Nanobody design notebook: a CopG domain-containing protein as target

The target is a ribbon-helix-helix protein CopG domain-containing protein from unclassified Caudoviricetes, and the binder is a nanobody. Residues are numbered sequentially along each chain.

Target sequence: MTGIRVYTLLTPGQKAELTALAAKLDRSVSYLIGRAIKDHIGGRARYSSAEATKKVFTRTDKETADRVKAVAAANSVHEWEVVNAAVETYLEAQN

Starting nanobody, the first parent sequence: DVQLQASGGGSVQAGGSLRLSCVASQNISFQDFAGWYRQVPGSQRERVALIYKDKSYYAGSVEGRFTISRDNAKNSIYLQMNNLKPEDSAVYYCRAPPSATYWGQGTQVTVSS

Every structure and every change in affinity below comes from computation, not from the bench, and any of it may prove mistaken.

1. Round 1 makes three mutations in CDR3: isoleucine in place of Pro97, asparagine in place of Ser99 and serine in place of Ala100. Pro97 packs against the target's Lys24, while Ser99 and Ala100 only graze its C-terminal end. Predicted affinity is higher, and all three mutations join the parent sequence. Ile97 now reaches the target's Glu17 and Leu21 as well as Lys24, and the neighboring Pro98 also meets Lys24. Asn99 holds no lasting contact. The larger nonpolar side chain at 97 probably helps, though the three changes are not separated.

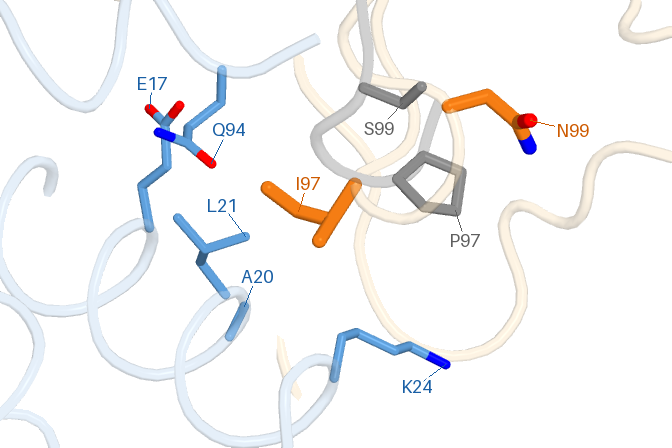
Isoleucine in place of Pro97 and asparagine in place of Ser99 near the target's Glu17, Leu21 and Lys24, with the old side chains gray, the new ones orange and the target's residues blue. Only one of the repeated predictions is pictured each time, with dashes for its possible hydrogen bonds; some don't hold up in repeat predictions, and the text doesn't count them.

2. Round 2 puts glutamate in place of Phe33 in CDR1 and glutamate in place of Tyr52 in CDR2. Phe33 packs on the target's Glu17 and Ala20; Tyr52 covers Thr19 and Ala20. With both mutations, predicted affinity is far lower, and the parent sequence stands. The model finds no dependable bound arrangement, so new contacts cannot be read. A likely reason is charge: two acidic groups replace aromatic rings beside alanine and the target's own Glu17.

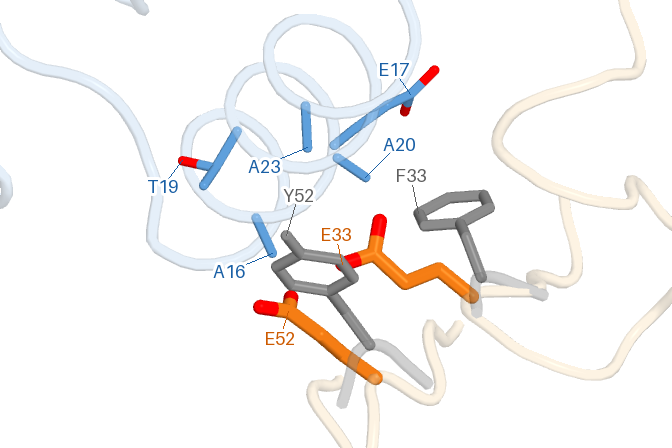
Glutamate in place of Phe33 and of Tyr52, laid onto the earlier design's pose, near the target's Glu17, Thr19 and Ala20.

3. Round 3 returns to the same pair with uncharged residues: valine in place of Phe33 and phenylalanine in place of Tyr52. The old contacts are again Glu17 and Ala20 for Phe33, and Thr19 and Ala20 for Tyr52. Predicted affinity is once more far lower, so neither change is kept. No trustworthy pose emerges. Valine is much smaller than phenylalanine and may leave the target's helix poorly covered, while Phe52 lacks tyrosine's hydroxyl; the round cannot say which matters more.

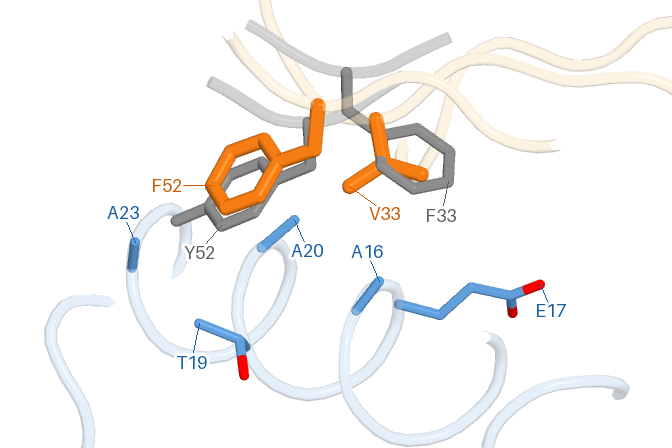
Phenylalanine in place of Tyr52 and valine in place of Phe33, near the target's Glu17, Thr19 and Ala20.

4. Round 4 places isoleucine at Leu50 in CDR2 and alanine at Thr101 in CDR3. Leu50 packs on the target's Gly13, and Thr101 on its Asn95. This pair gives a higher predicted affinity and is carried forward. Ile50 touches Gly13, Ala16 and Glu17, and Tyr57 gains Gly13, whereas Ala101 has no steady partner. Isoleucine is as nonpolar as leucine but shaped differently, and that shape may suit the small residues here. Losing the Thr101 contact is evidently tolerated in this pairing.

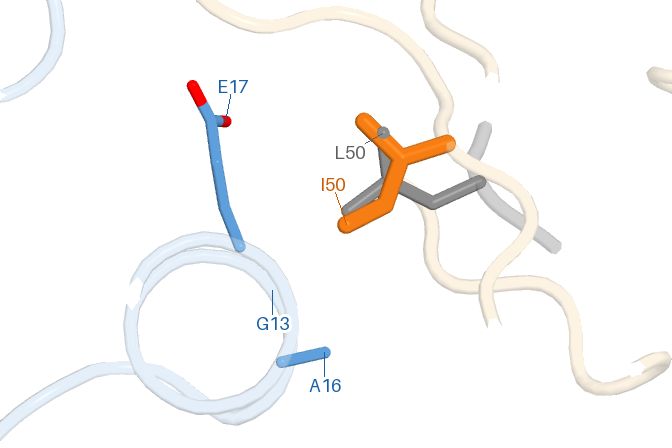
Isoleucine in place of Leu50, near the target's Gly13, Ala16 and Glu17.

5. Round 5 combines glutamate in place of Tyr57, aspartate in place of Ile97 and isoleucine in place of Asn99. In the parent sequence Tyr57 packs on the target's Pro12, Gly13 and Ala16, Ile97 on Lys24, and Asn99 brushes Gln94 and Asn95. Predicted affinity is far lower, and the parent sequence is unchanged. Glu57 keeps only Pro12, and Asp97 hardly meets Lys24 despite its opposite charge. Ile99 does find Leu21, Lys24 and Leu25, but Arg95 loses its hydrogen bond to the backbone of Leu91. Swapping nonpolar surface for charge at 57 and 97 probably costs more than Ile99 returns.

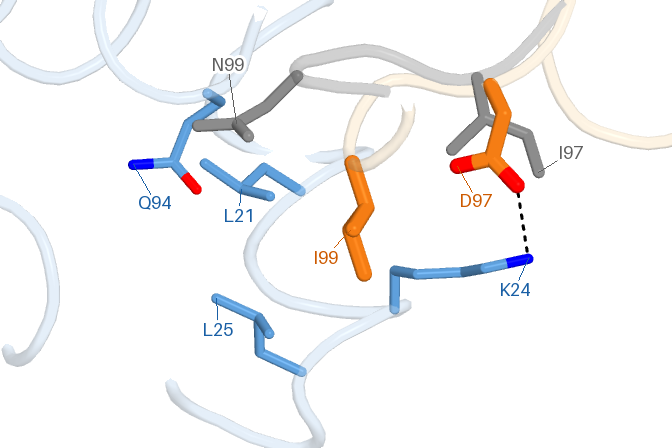
Isoleucine in place of Asn99 and aspartate in place of Ile97, with the old binder laid onto the new pose, near the target's Leu21, Lys24 and Leu25.

6. Round 6 brings tyrosine in place of Phe33, tyrosine in place of Arg95, arginine in place of Ile97 and tyrosine in place of Ser100. Phe33 packs on the target's Glu17 and Ala20, Arg95 hydrogen-bonds to the backbone of Leu91, Ile97 lies on Lys24, and Ser100 just reaches Gln94. The set is discarded: predicted affinity is far lower, with no reliable placement to inspect. Arg97 would bring a positive charge toward the target's positive Lys24, a plausible part of the problem, though four changes arrive together.

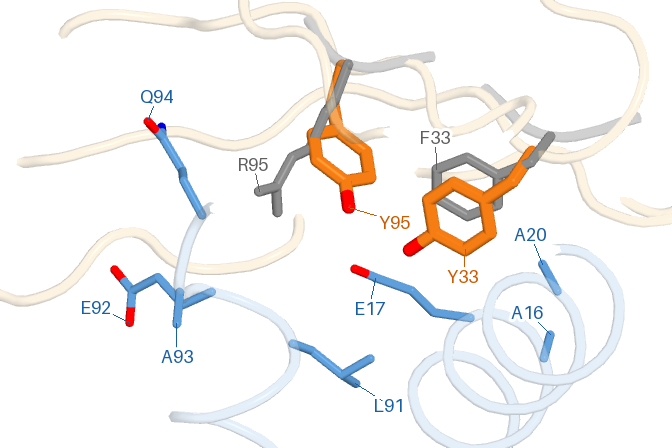
Tyrosine in place of Phe33 and of Arg95, laid onto the earlier design's pose, near the target's Glu17, Ala20 and Leu91.

7. Round 7 tries proline in place of Phe33, aspartate in place of Asn99 and glycine in place of Ser100. Phe33 has its usual contacts with the target's Glu17 and Ala20; Asn99 and Ser100 make only marginal ones near Gln94. Predicted affinity is far lower and the parent sequence remains. The binding pose is too uncertain to interpret. Since the two CDR3 residues contribute little contact, the loss of Phe33's large aromatic ring is the likelier cause, but it is not isolated.

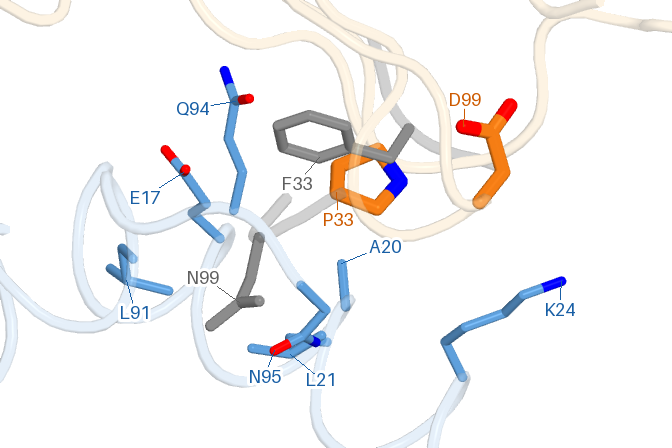
Aspartate in place of Asn99 and proline in place of Phe33, laid onto the earlier design's pose, near the target's Glu17, Ala20, Gln94 and Asn95.

8. Round 8 uses leucine in place of Phe33, leucine in place of Ile97 and serine in place of Asn99. The residues replaced touch the target's Glu17 and Ala20, its Lys24, and, weakly, Gln94 and Asn95. Predicted affinity is lower, though not drastically, and the mutations are dropped. Leu33 actually adds Ala16 to its contacts, but Leu97 trades Lys24 for Glu17, Ser99 touches nothing steadily, and Ile50 lets go of Gly13 and Ala16. Leucine is nonpolar but smaller than phenylalanine, which may explain part of the loss.

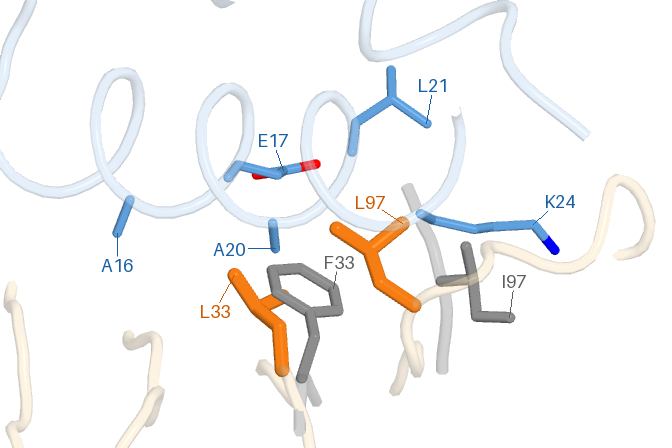
Leucine in place of Phe33 and of Ile97, near the target's Ala16, Glu17, Ala20 and Lys24.

9. Round 9 makes four mutations: tyrosine in place of Ile50, tryptophan in place of Tyr52, histidine in place of Arg95 and threonine in place of Asn99. Ile50 packs on the target's Gly13, Ala16 and Glu17; Tyr52 on Ala16, Thr19 and Ala20. Arg95 bonds to the backbone of Leu91, and Asn99 is peripheral. Predicted affinity is far lower, so nothing carries over. The modelled complex is not firm enough to show contacts. Both CDR2 replacements are bulkier than the originals, and crowding is a reasonable suspicion.

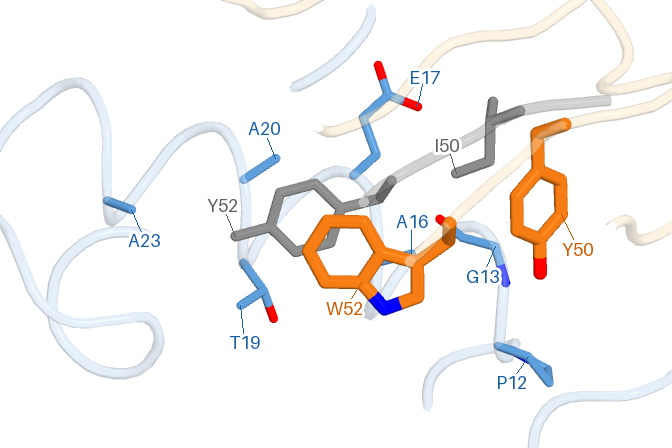
Tryptophan in place of Tyr52 and tyrosine in place of Ile50, near the target's Gly13, Ala16, Thr19 and Ala20.

10. Round 10 sets asparagine in place of Tyr52, glutamate in place of Arg95, asparagine in place of Pro98 and serine in place of Asn99. Tyr52 covers the target's Ala16, Thr19 and Ala20, Arg95 holds the backbone of Leu91, Pro98 has no steady contact and Asn99 a faint one. The parent sequence survives again, as predicted affinity is far lower. No settled pose is available. Glu95 reverses a positive charge at a site rich in target glutamates, and Asn52 gives up an aromatic ring; either could contribute.

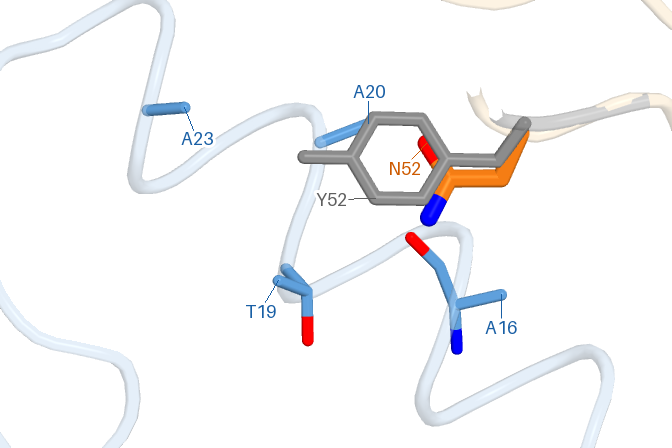
Asparagine in place of Tyr52, laid onto the earlier design's pose, near the target's Ala16, Thr19 and Ala20.

11. Round 11 pairs methionine in place of Phe33 with histidine in place of Tyr58 in CDR2. Phe33 packs on the target's Glu17 and Ala20, and Tyr58 lightly touches Glu51. Predicted affinity is far lower; both mutations are set aside. Met33 keeps both of Phe33's contacts, while His58 loses its one. Nearby, Ile50 gives up Gly13 and Ala16, and Tyr57 gives up Gly13. Methionine is nonpolar but not aromatic, which may matter, yet the contacts do not fully explain so large a drop.

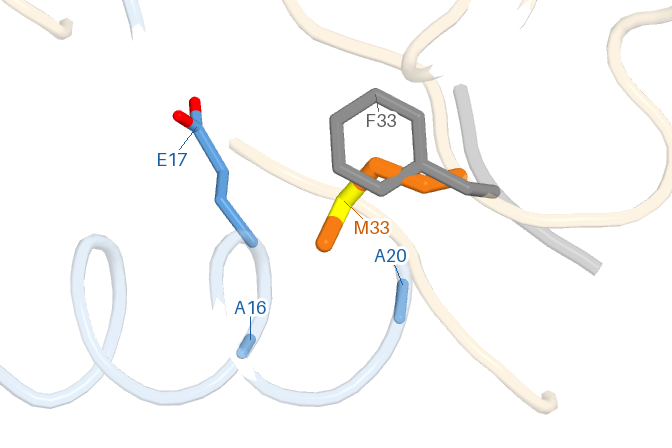
Methionine in place of Phe33, near the target's Ala16, Glu17 and Ala20.

12. Round 12 introduces threonine in place of Tyr57, asparagine in place of Tyr58, asparagine in place of Ala59 and threonine in place of Ser100. Tyr57 packs on the target's Pro12, Gly13 and Ala16; Tyr58 and Ala59 skim Glu51, and Ser100 skims Gln94. Predicted affinity is essentially unchanged, and the parent sequence is retained. Thr57 holds only Pro12, and Ile50 loses Gly13 and Ala16, but Asp32 now meets Lys24 and Ala101 meets Gln94. These gains may offset the losses, with Asp32 and Lys24 carrying opposite charges.

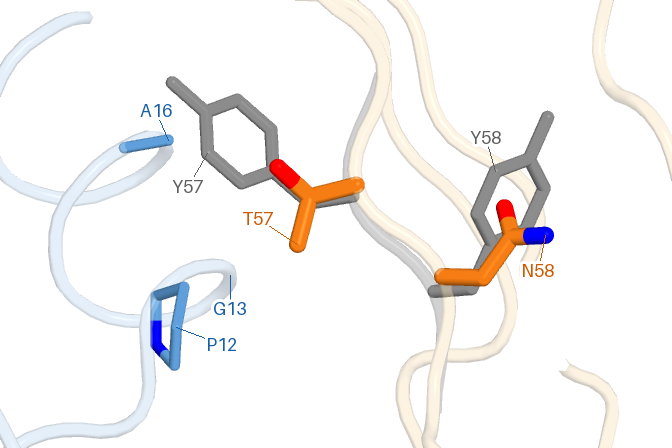
Threonine in place of Tyr57 and asparagine in place of Tyr58, near the target's Pro12, Gly13 and Ala16.

13. Round 13 has tyrosine in place of Phe30, aspartate in place of Gln31, alanine in place of Tyr57 and isoleucine in place of Pro98. Only Tyr57 has steady contacts beforehand, with the target's Pro12, Gly13 and Ala16. Predicted affinity is higher, and all four mutations enter the parent sequence. Ala57 retains Pro12 alone, and Ile50 loses Gly13. In return, Asp31 comes lightly against Lys24, the backbone of Ile98 hydrogen-bonds to Lys24, Phe33 adds Ala16 and Ala101 adds Gln94. Tyr30 remains without contact. A negative charge near Lys24 is one probable benefit, not a proven one.

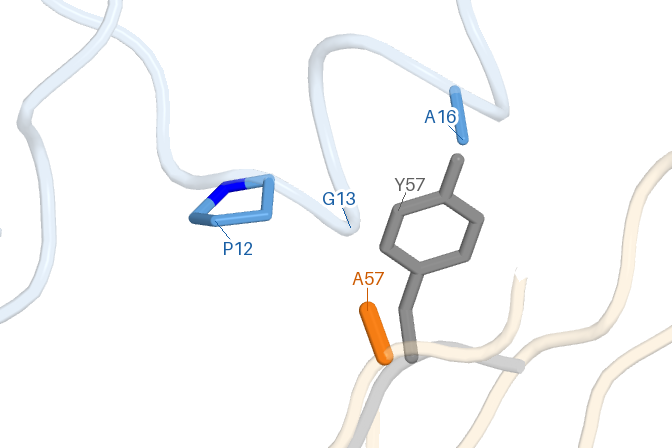
Alanine in place of Tyr57, near the target's Pro12, Gly13 and Ala16.

14. Round 14 changes three residues: leucine in place of Phe33, phenylalanine in place of Tyr52 and tryptophan in place of Tyr58. Phe33 now packs on the target's Ala16, Glu17 and Ala20, Tyr52 on Thr19 and Ala20, and Tyr58 grazes Glu51. Predicted affinity is far lower, and the parent sequence stays. Oddly, Leu33 keeps all its contacts, Phe52 gains Ala16 and Trp58 still grazes Glu51. Elsewhere, Ile50 loses Ala16 and Ile97 shifts from Lys24 to Glu17. These contacts do not account for the size of the fall; the missing tyrosine hydroxyl at 52 may play a part.

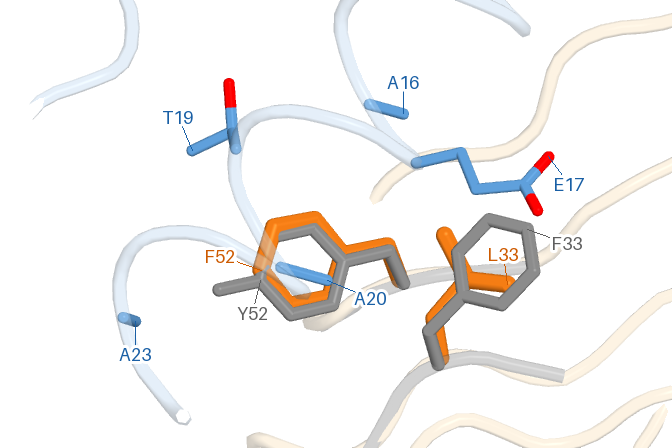
Leucine in place of Phe33 and phenylalanine in place of Tyr52, near the target's Ala16, Glu17, Thr19 and Ala20.

15. Round 15 consists of glutamine in place of Asp31, leucine in place of Ile50, and glycine in place of both Asn99 and Ser100. Asp31 sits lightly by the target's Lys24, Ile50 packs on Ala16, Asn99 is free and Ser100 barely meets Asn95. Predicted affinity is lower, and the set is rejected. Leu50 touches Gly13 and Ala16, and Trp103 gains contacts with Asn95, including a backbone hydrogen bond. However, Ala57 loses Pro12 and Ile98 loses its backbone bond to Lys24. Gln31 also lacks the negative charge that suits Lys24, a possible contributor.

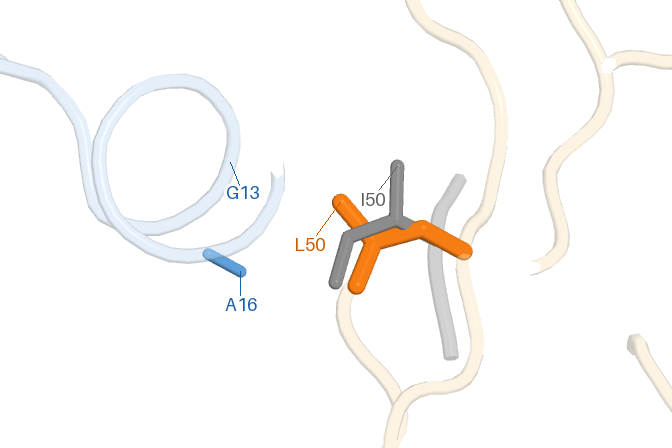
Leucine in place of Ile50, near the target's Gly13 and Ala16.

16. Round 16 tests glutamate in place of Asp31 together with histidine in place of Phe33. Asp31 lightly touches the target's Lys24, and Phe33 packs on Ala16, Glu17 and Ala20. Predicted affinity is far lower, so the parent sequence is kept. The model offers no pose worth reading for contacts. Glu31 preserves the negative charge, which makes the smaller, more polar His33 the likelier culprit, though the two are not tested apart.

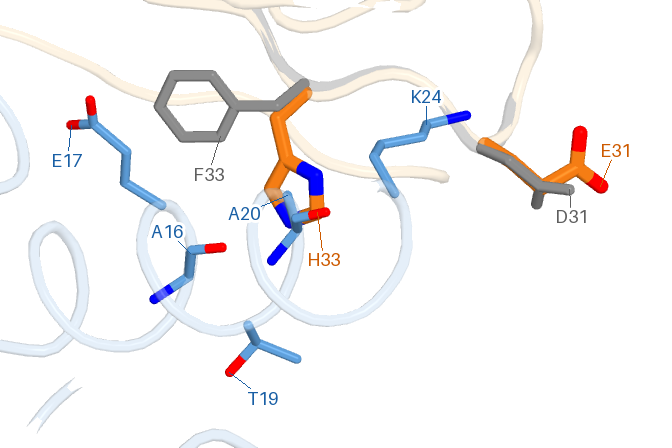
Histidine in place of Phe33 and glutamate in place of Asp31, laid onto the earlier design's pose, near the target's Ala16, Glu17, Ala20 and Lys24.

The best design is the parent sequence set in round 13, with predicted affinity far higher than the starting nanobody's and a confidently modelled interface.

Final nanobody: DVQLQASGGGSVQAGGSLRLSCVASQNISYDDFAGWYRQVPGSQRERVAIIYKDKSAYAGSVEGRFTISRDNAKNSIYLQMNNLKPEDSAVYYCRAIINSAYWGQGTQVTVSS

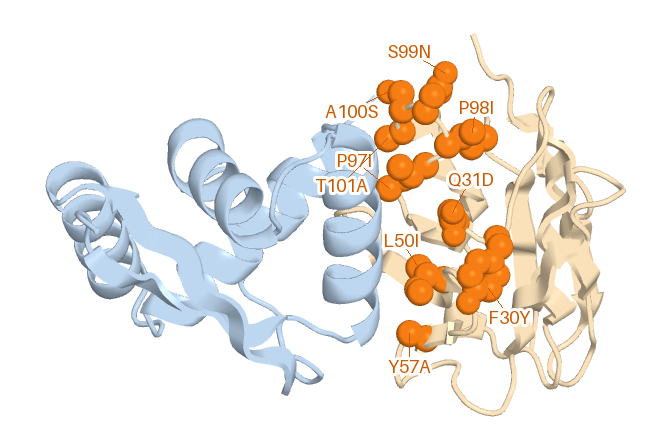
The whole final complex, with the target pale blue, the binder pale orange and the side chains that differ from the start shown as orange spheres.

What this target wants, as far as the predictions go, is a nonpolar and aromatic center framed by matched charges. They favor keeping Phe33 against the target's Ala16, Glu17 and Ala20, and Tyr52 against Thr19 and Ala20. Every set that replaced either one fared worse, even when the contacts survived, although neither residue was ever changed alone. At 50 and 97, isoleucine is favored: leucine came with lower predictions at both, and tyrosine at 50 or a charged residue at 97 with far lower ones, always in company.

Around that center, the binder's Arg47 pairs with the target's Glu17 and Glu88, Arg95 with Glu17, and Asp32 with Lys24. Arg95 also holds the backbone of Leu91 and Gln94, and the sets that replaced it all did badly. Acidic residues look useful near Lys24, but not at 33, 52 or 95.

Position 57 needs little bulk: alanine arrived with a gain and threonine with no change, while glutamate came in a failed set. Position 98 accepts isoleucine, whose backbone bonds to Lys24. Positions 99 and 100 touch the target only weakly, and no later change there brought a gain. The safest reading is to protect the center first, and to vary its edges one residue at a time.